Sequence changes in a minibinder against FabZ

The target is 3-hydroxyacyl-[acyl-carrier-protein] dehydratase FabZ from Planctomycetaceae.

Target sequence: MDQEQIKECIPHRDPFLWIDEVLELSENNIHATTYINPDLPVFQGHYPDFPIMPGVLQIEMALQAGAILISRKHALEADKVPVATRINNVKFKHMVRPGDTANVYVEVTERLKDTFYMTGKIVVDGQTCTRLDFAATATDSPG

Starting binder sequence: GDDDDDDEEEVEVDITFPPEAGITPEEALALFEEDYREAMAEAEKIEDPERRAFVIFELKSLRALANALREAGMLGSINLRVKKR

Modelled complex:
Amino acid sequence: MDQEQIKECIPHRDPFLWIDEVLELSENNIHATTYINPDLPVFQGHYPDFPIMPGVLQIEMALQAGAILISRKHALEADKVPVATRINNVKFKHMVRPGDTANVYVEVTERLKDTFYMTGKIVVDGQTCTRLDFAATATDSPG
Amino acid sequence: GDDDDDDEEEVEVDITFPPEAGITPEEALALFEEDYREAMAEAEKIEDPERRAFVIFELKSLRALANALREAGMLGSINLRVKKR
Repeated sequence: MDQEQIKECIPHRDPFLWIDEVLELSENNIHATTYINPDLPVFQGHYPDFPIMPGVLQIEMALQAGAILISRKHALEADKVPVATRINNVKFKHMVRPGDTANVYVEVTERLKDTFYMTGKIVVDGQTCTRLDFAATATDSPG
Repeated sequence: GDDDDDDEEEVEVDITFPPEAGITPEEALALFEEDYREAMAEAEKIEDPERRAFVIFELKSLRALANALREAGMLGSINLRVKKR
């Protein structure tokens, strides 16, 4: 799944679209990737000699991957989108650096009506850098 | 290291987005600022310079997020701590 197909699943657009490619997609699991471009403005922050990808943006990568999975495999009503309502047990374990390719894994662990419970992790070179649990609820599109 | 790395200092966070009954976004921010102050004090004690810088960076990023969510009227809560095993 390339970026044009990803844009059919979620409303996010550049510069806010973080997912570059979906490599695997099943009923309850997604494996997506994003390249951590050294030229991103975020690397002009507090540590210019020590640039890292903020964990809060890694959370957003997981949320977007989860939204793609729900949109493609869990069939929402036409005017509903998944909106995160709770994020738990986030752990920022290791740095993600400019030039890395982040592997974003999200699994739907349970669905109760319009609420999806998921786990996510961001992996670089086989090392889990960030992990989280989160819940998203299908709600009416803003607009 | 191994995949879990449970012995390293790390930031742990729980976030909710819509305000819940009983706590306004402003009250939620005030509670966050208490957690943030305590977490920063623990982060400054981390011996390894690279780990210390990483933890402080993530705490500062979470503070920026908390302020943005409060301004948008979306801050439910952000609870954080620096964990050492």

All structures are computed, and every verdict on binding comes from a predicted score for the interface rather than from a measurement.

1. The binder mutant D4V/E10D/V13H/E58A is far inferior to the starting design by the score. Originally, binder V13 pairs with the backbone of target N89 and V90, while binder E58 hydrogen-bonds to the backbone of target G55 and rests against target F92. The mutant cannot be placed reliably on FabZ, so the damage cannot be traced to one change. The starting design remains the current lead.

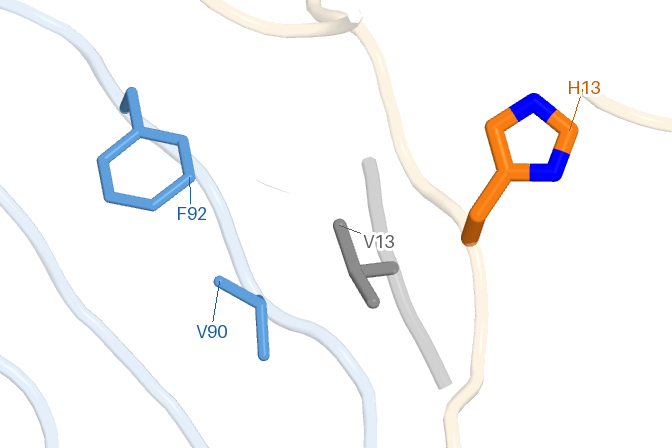
V13H beside target V90 and F92, with the old side chain in gray, the new one in orange and target residues in blue. Only one of the repeated predictions is pictured each time, with dashes for its possible hydrogen bonds; the text counts only contacts that most of the models share.

2. D14N is predicted to be neutral and is not kept. Aspartate and asparagine at this first-strand position both hydrogen-bond to target N88 and the backbone of target N89, which suggests that the negative charge is dispensable.

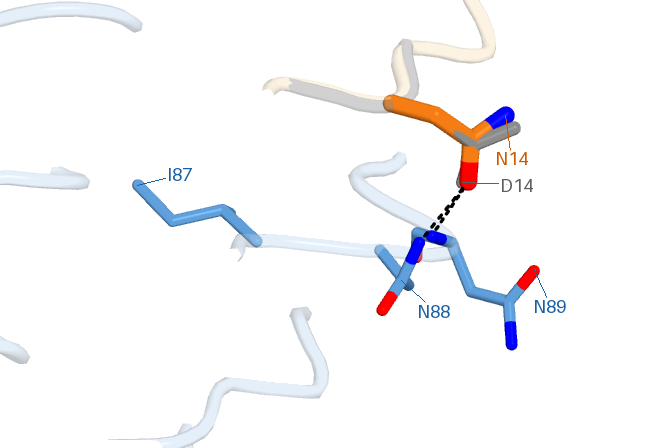
D14N with target I87, N88 and N89.

3. By the score, D5Q is equivalent to the current lead, which stays in place. Neither side chain at this loop position makes a lasting contact with FabZ.

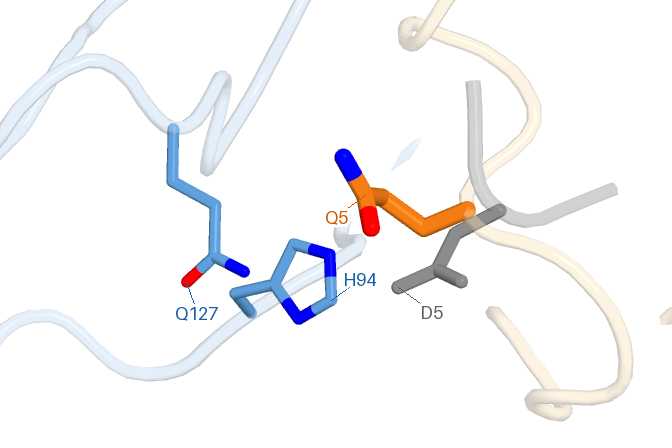
D5Q with target H94 and Q127.

4. Together, F57Y, E58R, K60S and K83L are predicted to be strongly deleterious. In the current lead's second helix, F57 lies against target Y47, I52 and P54, and binder E58 bonds to the target G55 backbone. The mutant has no dependable bound model. Disturbing these neighbors is a plausible cause, since binder K60 and K83 make little or no contact.

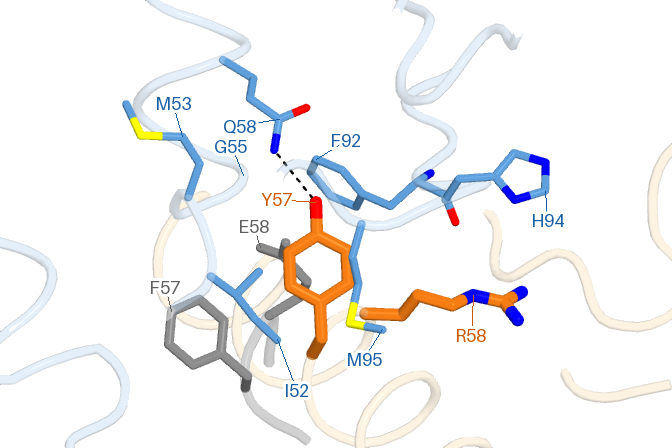
F57Y and E58R with target I52, G55, F92 and nearby residues.

5. V13A is superior by the score and becomes the current lead. Alanine keeps the backbone pairing with target V90, although the bond to target N89 is absent from this model. Elsewhere, binder E10 gains contact with target K93, and binder R51 gains a hydrogen bond to target H94. The smaller side chain may let the binder settle more closely against the target strand.

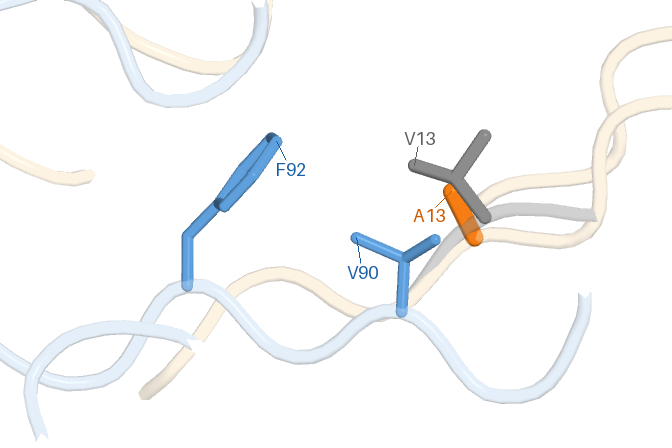
V13A with target V90 and F92.

6. The mutant D6K/E50G/F54H/L62V is far inferior by the score. It removes the acids that form salt bridges from binder D6 and E50 to target K93 and R97, respectively. It also puts a polar ring where binder F54 nestles among target I52, F92, K93, H94 and M95, and shortens a leucine touching target V56 and F92. No trustworthy complex emerges, and any of these losses could contribute.

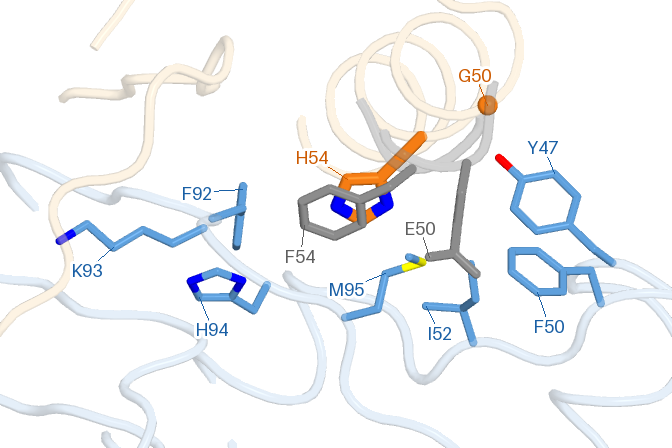
F54H and E50G with target I52, F92, H94, M95 and nearby residues.

7. Combining E10Y, T16I, P18S and E42V is predicted to be beneficial, and all four join V13A in the current lead. Binder Y10 contacts target K91 and K93 as the glutamate did, but offers their aliphatic stems a broad ring. Binder I16 packs against target R86, which threonine only grazed. Binder S18 brushes target T85, binder V42 stays off the interface, and a close like-charge pairing of binder K83 with target K91 disappears. Better packing may explain the gain, but no change is isolated.

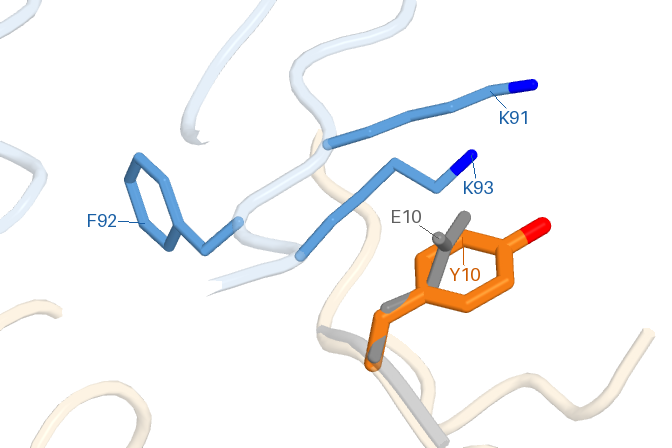
E10Y with target K91, F92 and K93.

8. E58R alone is predicted to be strongly deleterious. Arginine touches target G55 and F92 but loses the hydrogen bond to the target G55 backbone. Binder F54 also loses contact with target I52, and binder F57 with target P54. Target G55 lies at the start of a helix, where exposed amides typically favor a carboxylate, so a long, positive side chain is probably a poor match.

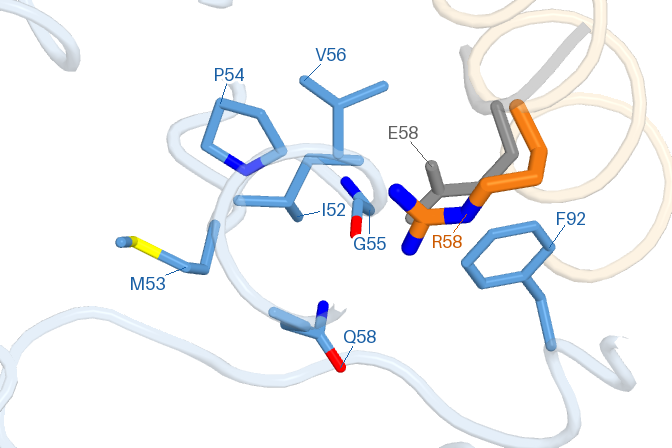
E58R with target I52, P54, G55, F92 and nearby residues.

9. Applied to the current lead, D14N is again neutral by the score and is not adopted. The bond to the target N89 backbone persists while that to target N88 is lost, implying that the latter adds little.

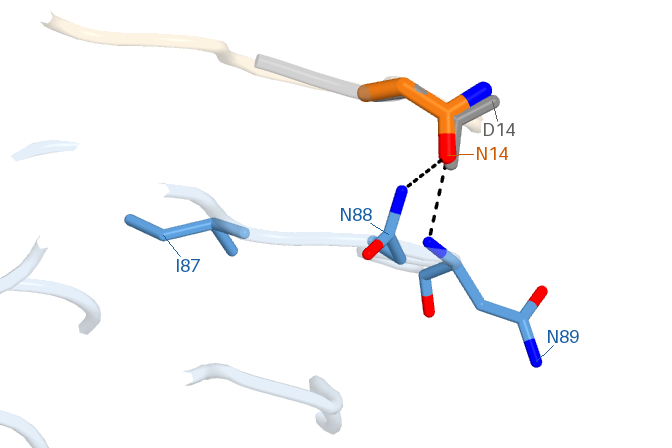
D14N beside target I87, N88 and N89.

10. E12R, A13E, R51F and F57L give a mutant that is far inferior by the score. Binder F51 cannot reproduce the arginine's hydrogen bonds to target H94 and the target K93 backbone. Binder L57 touches target H46 in place of target Y47, F50, I52 and P54. Binder E13 retains its backbone pairing but presses a charge against hydrophobic target V90 and F92. Binder R12 only skims the like-charged target K91, and binder Y10 loses its lysine contacts. The penalty may be shared among these changes.

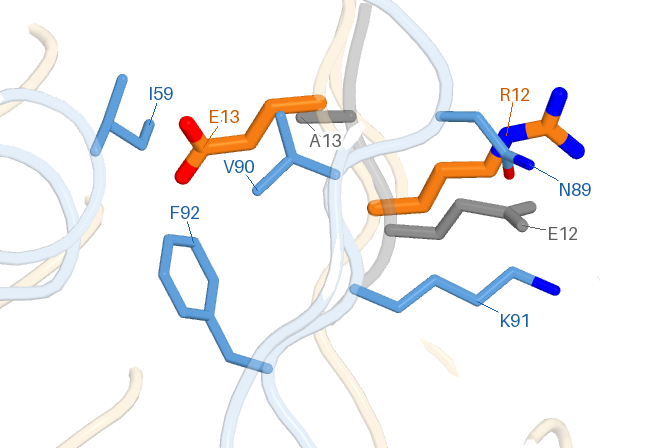
A13E and E12R with target I59, N89, V90, K91 and F92.

11. A strongly deleterious effect is predicted for D3Q/E12W/F17Q/E58V. In the current lead, F17 covers target A84 through I87. Glutamine would make that contact polar, while valine at binder position 58 has no side-chain acceptor for target G55. Both explanations are tentative, because the mutant's placement is uncertain.

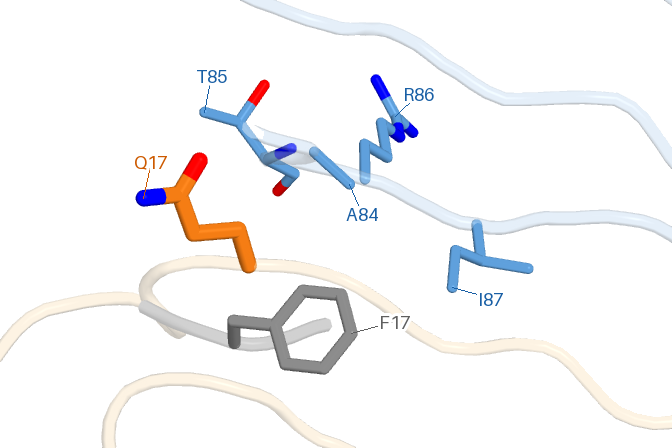
F17Q with target A84, T85, R86 and I87.

12. The mutant D5Q/E8R/R51H/E58K is far inferior to the current lead by the score. Binder D5 and E8 only graze target H94, whereas binder R51 and E58 make hydrogen bonds across the interface. No reliable new contacts are available, but charge reversal at position 58 is a likely contributor, given the result of E58R alone.

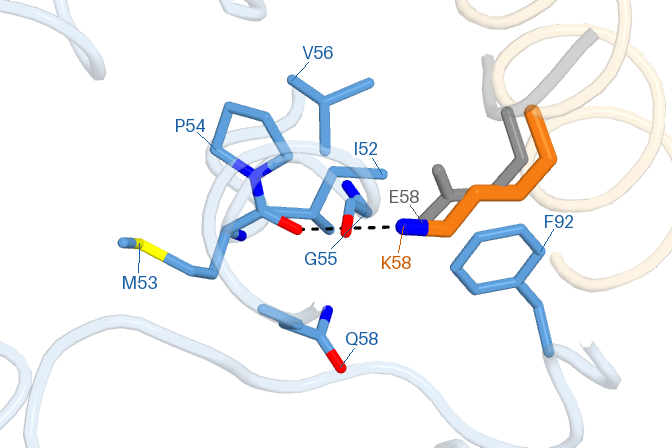
E58K with target P54, G55, V56, F92 and nearby residues.

13. A13K, F57A, K60R and L62D are jointly predicted to be strongly deleterious. They place a long, charged residue in the paired strand, remove the ring that meets target Y47, F50, I52 and P54, and substitute an acid for the leucine against target F92. Lost hydrophobic packing is a reasonable inference, although no convincing bound arrangement is found.

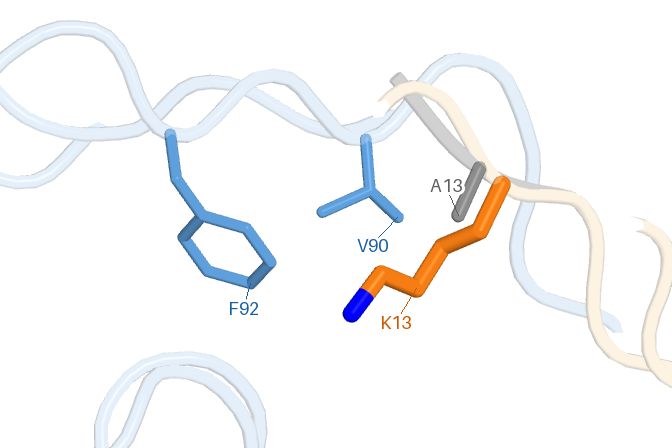
A13K with target V90 and F92.

14. E8L is on a par with the current lead by the score and is set aside. Either side chain in this loop makes only glancing contact with target H94, so leucine seems to find little surface to bury.

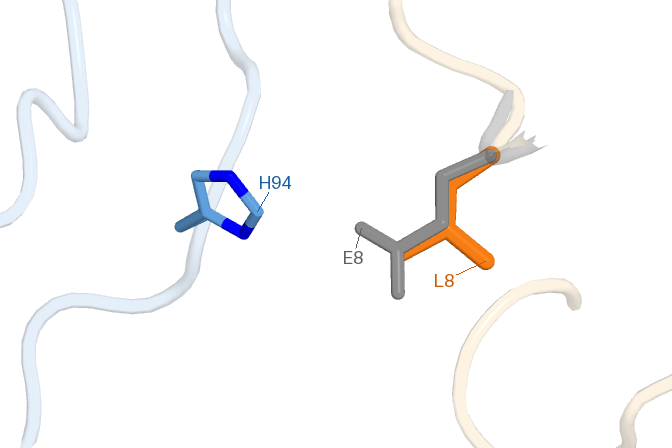
E8L with target H94.

15. The single change F17H is predicted to be deleterious. Histidine gains a hydrogen bond to the target A84 backbone, but packing across target A84 through I87 shrinks to T85 alone. Backbone pairing with target T85 is lost, as is the bond from binder D14 to target N88. The new polar contact apparently cannot compensate.

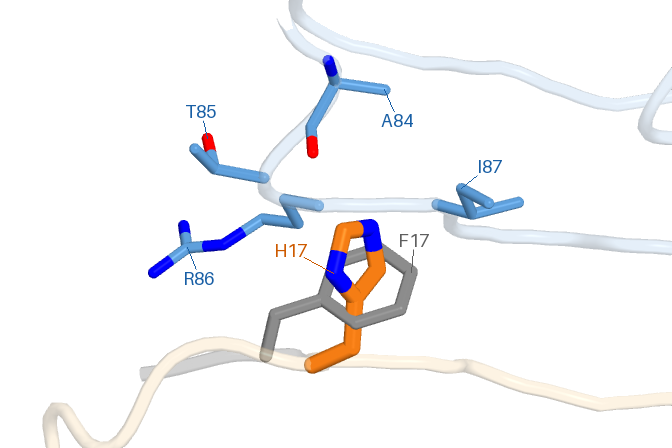
F17H with target A84, T85, R86 and I87.

16. I15L/F17L/A53R/L80V is superior by the score, and all four changes enter the current lead. Binder L15 adds side-chain packing to its backbone bond with target I87. Binder L17 covers less of the target than phenylalanine but, unlike histidine, preserves contact with target I87 and pairing with target T85. Binder R53 still touches target F50 and adds a salt bridge to target D49, while binder V80 has no stable target contact. The added packing and salt bridge are plausible sources of the gain, but are not tested separately.

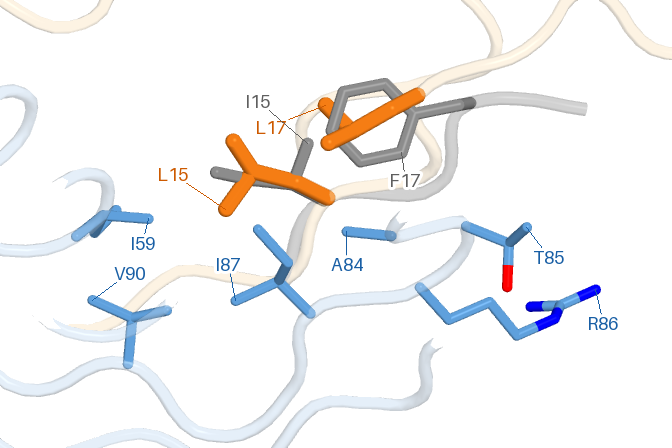
F17L and I15L with target I59, T85, I87, V90 and nearby residues.

17. With I16V, R51T, F54Y and F57Y, the binder is inferior by the score. Binder V16 scarcely reaches target R86, and binder T51 loses the arginine's bonds to target K93 and H94. Binder Y54 gains a hydrogen bond to the target H94 backbone but leaves target K93. Binder Y57 bonds through its backbone to target Y47 and shifts from target I52 and P54 toward F50. Binder E58 also loses contact with target F92. The new hydrogen bonds, including one from binder S61 to target H46, seem not to offset these losses.

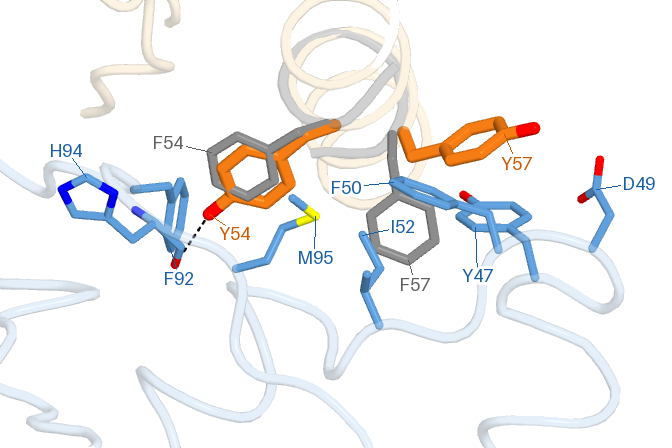
F54Y and F57Y with target Y47, F50, I52, H94 and nearby residues.

18. The prediction for E8D is neutral, leaving the current lead unchanged. The shorter acid, like glutamate, makes only marginal contact with target H94.

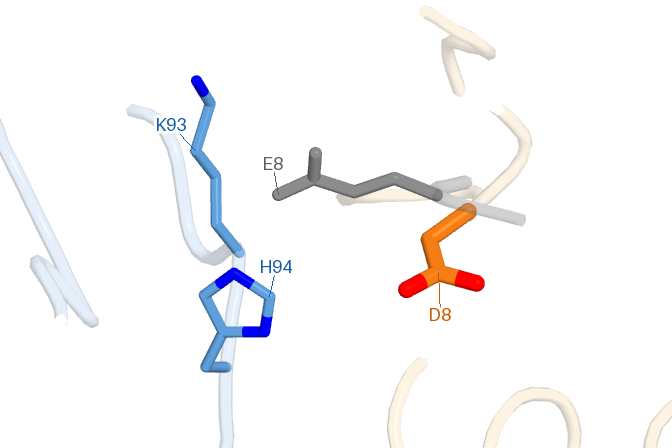
E8D with target K93 and H94.

The best design overall is mutant 16, which is far superior to the starting design by the score and has a confidently predicted interface. It carries E10Y, V13A, I15L, T16I, F17L, P18S, E42V, A53R and L80V.

Final binder sequence: GDDDDDDEEYVEADLILSPEAGITPEEALALFEEDYREAMAVAEKIEDPERRRFVIFELKSLRALANALREAGMLGSINVRVKKR

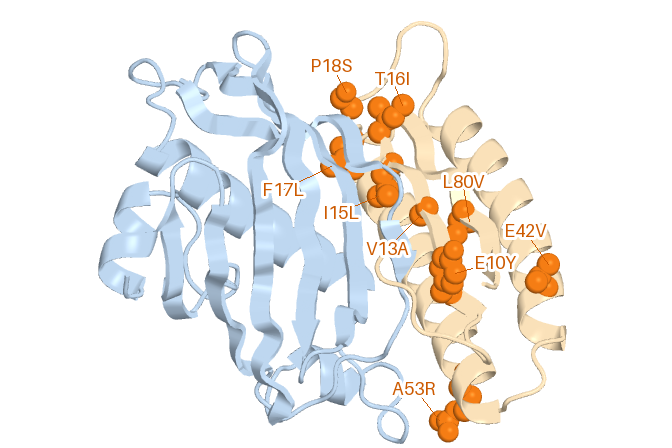
The final complex, with FabZ in pale blue, the binder in pale orange and side chains that differ from the start as orange spheres.

The predictions favor a binder whose residues 11 to 17 pair, backbone to backbone, with the target strand region from T85 to F92. Alanine is preferred to valine at binder position 13, and position 14 accepts aspartate or asparagine. Binder position 17 favors a hydrophobic residue, phenylalanine or leucine, against target I87. Binder Y10 against target K91 and K93, binder L15 against target I87, and binder I16 against target R86 are supported only as members of beneficial combinations.

On the binder's second helix, the clearest predicted preference is for glutamate at position 58, facing the target G55 backbone; every mutant that replaces it is far inferior by the score. The favored designs also keep binder F54, F57 and L62 on the hydrophobic surface around target I52, P54 and F92, with binder E50 paired to target R97 and binder R51 bonded to target K93 and H94. The best adds binder R53 opposite target D49. Evidence for these other helix positions comes from contacts and combined changes. The predictions argue against a positive charge at binder position 58, a polar residue at 17 and, less directly, charged residues at 13 or smaller or more polar residues at 54, 57 and 62. Single changes at binder loop positions 5 and 8 offer no predicted gain.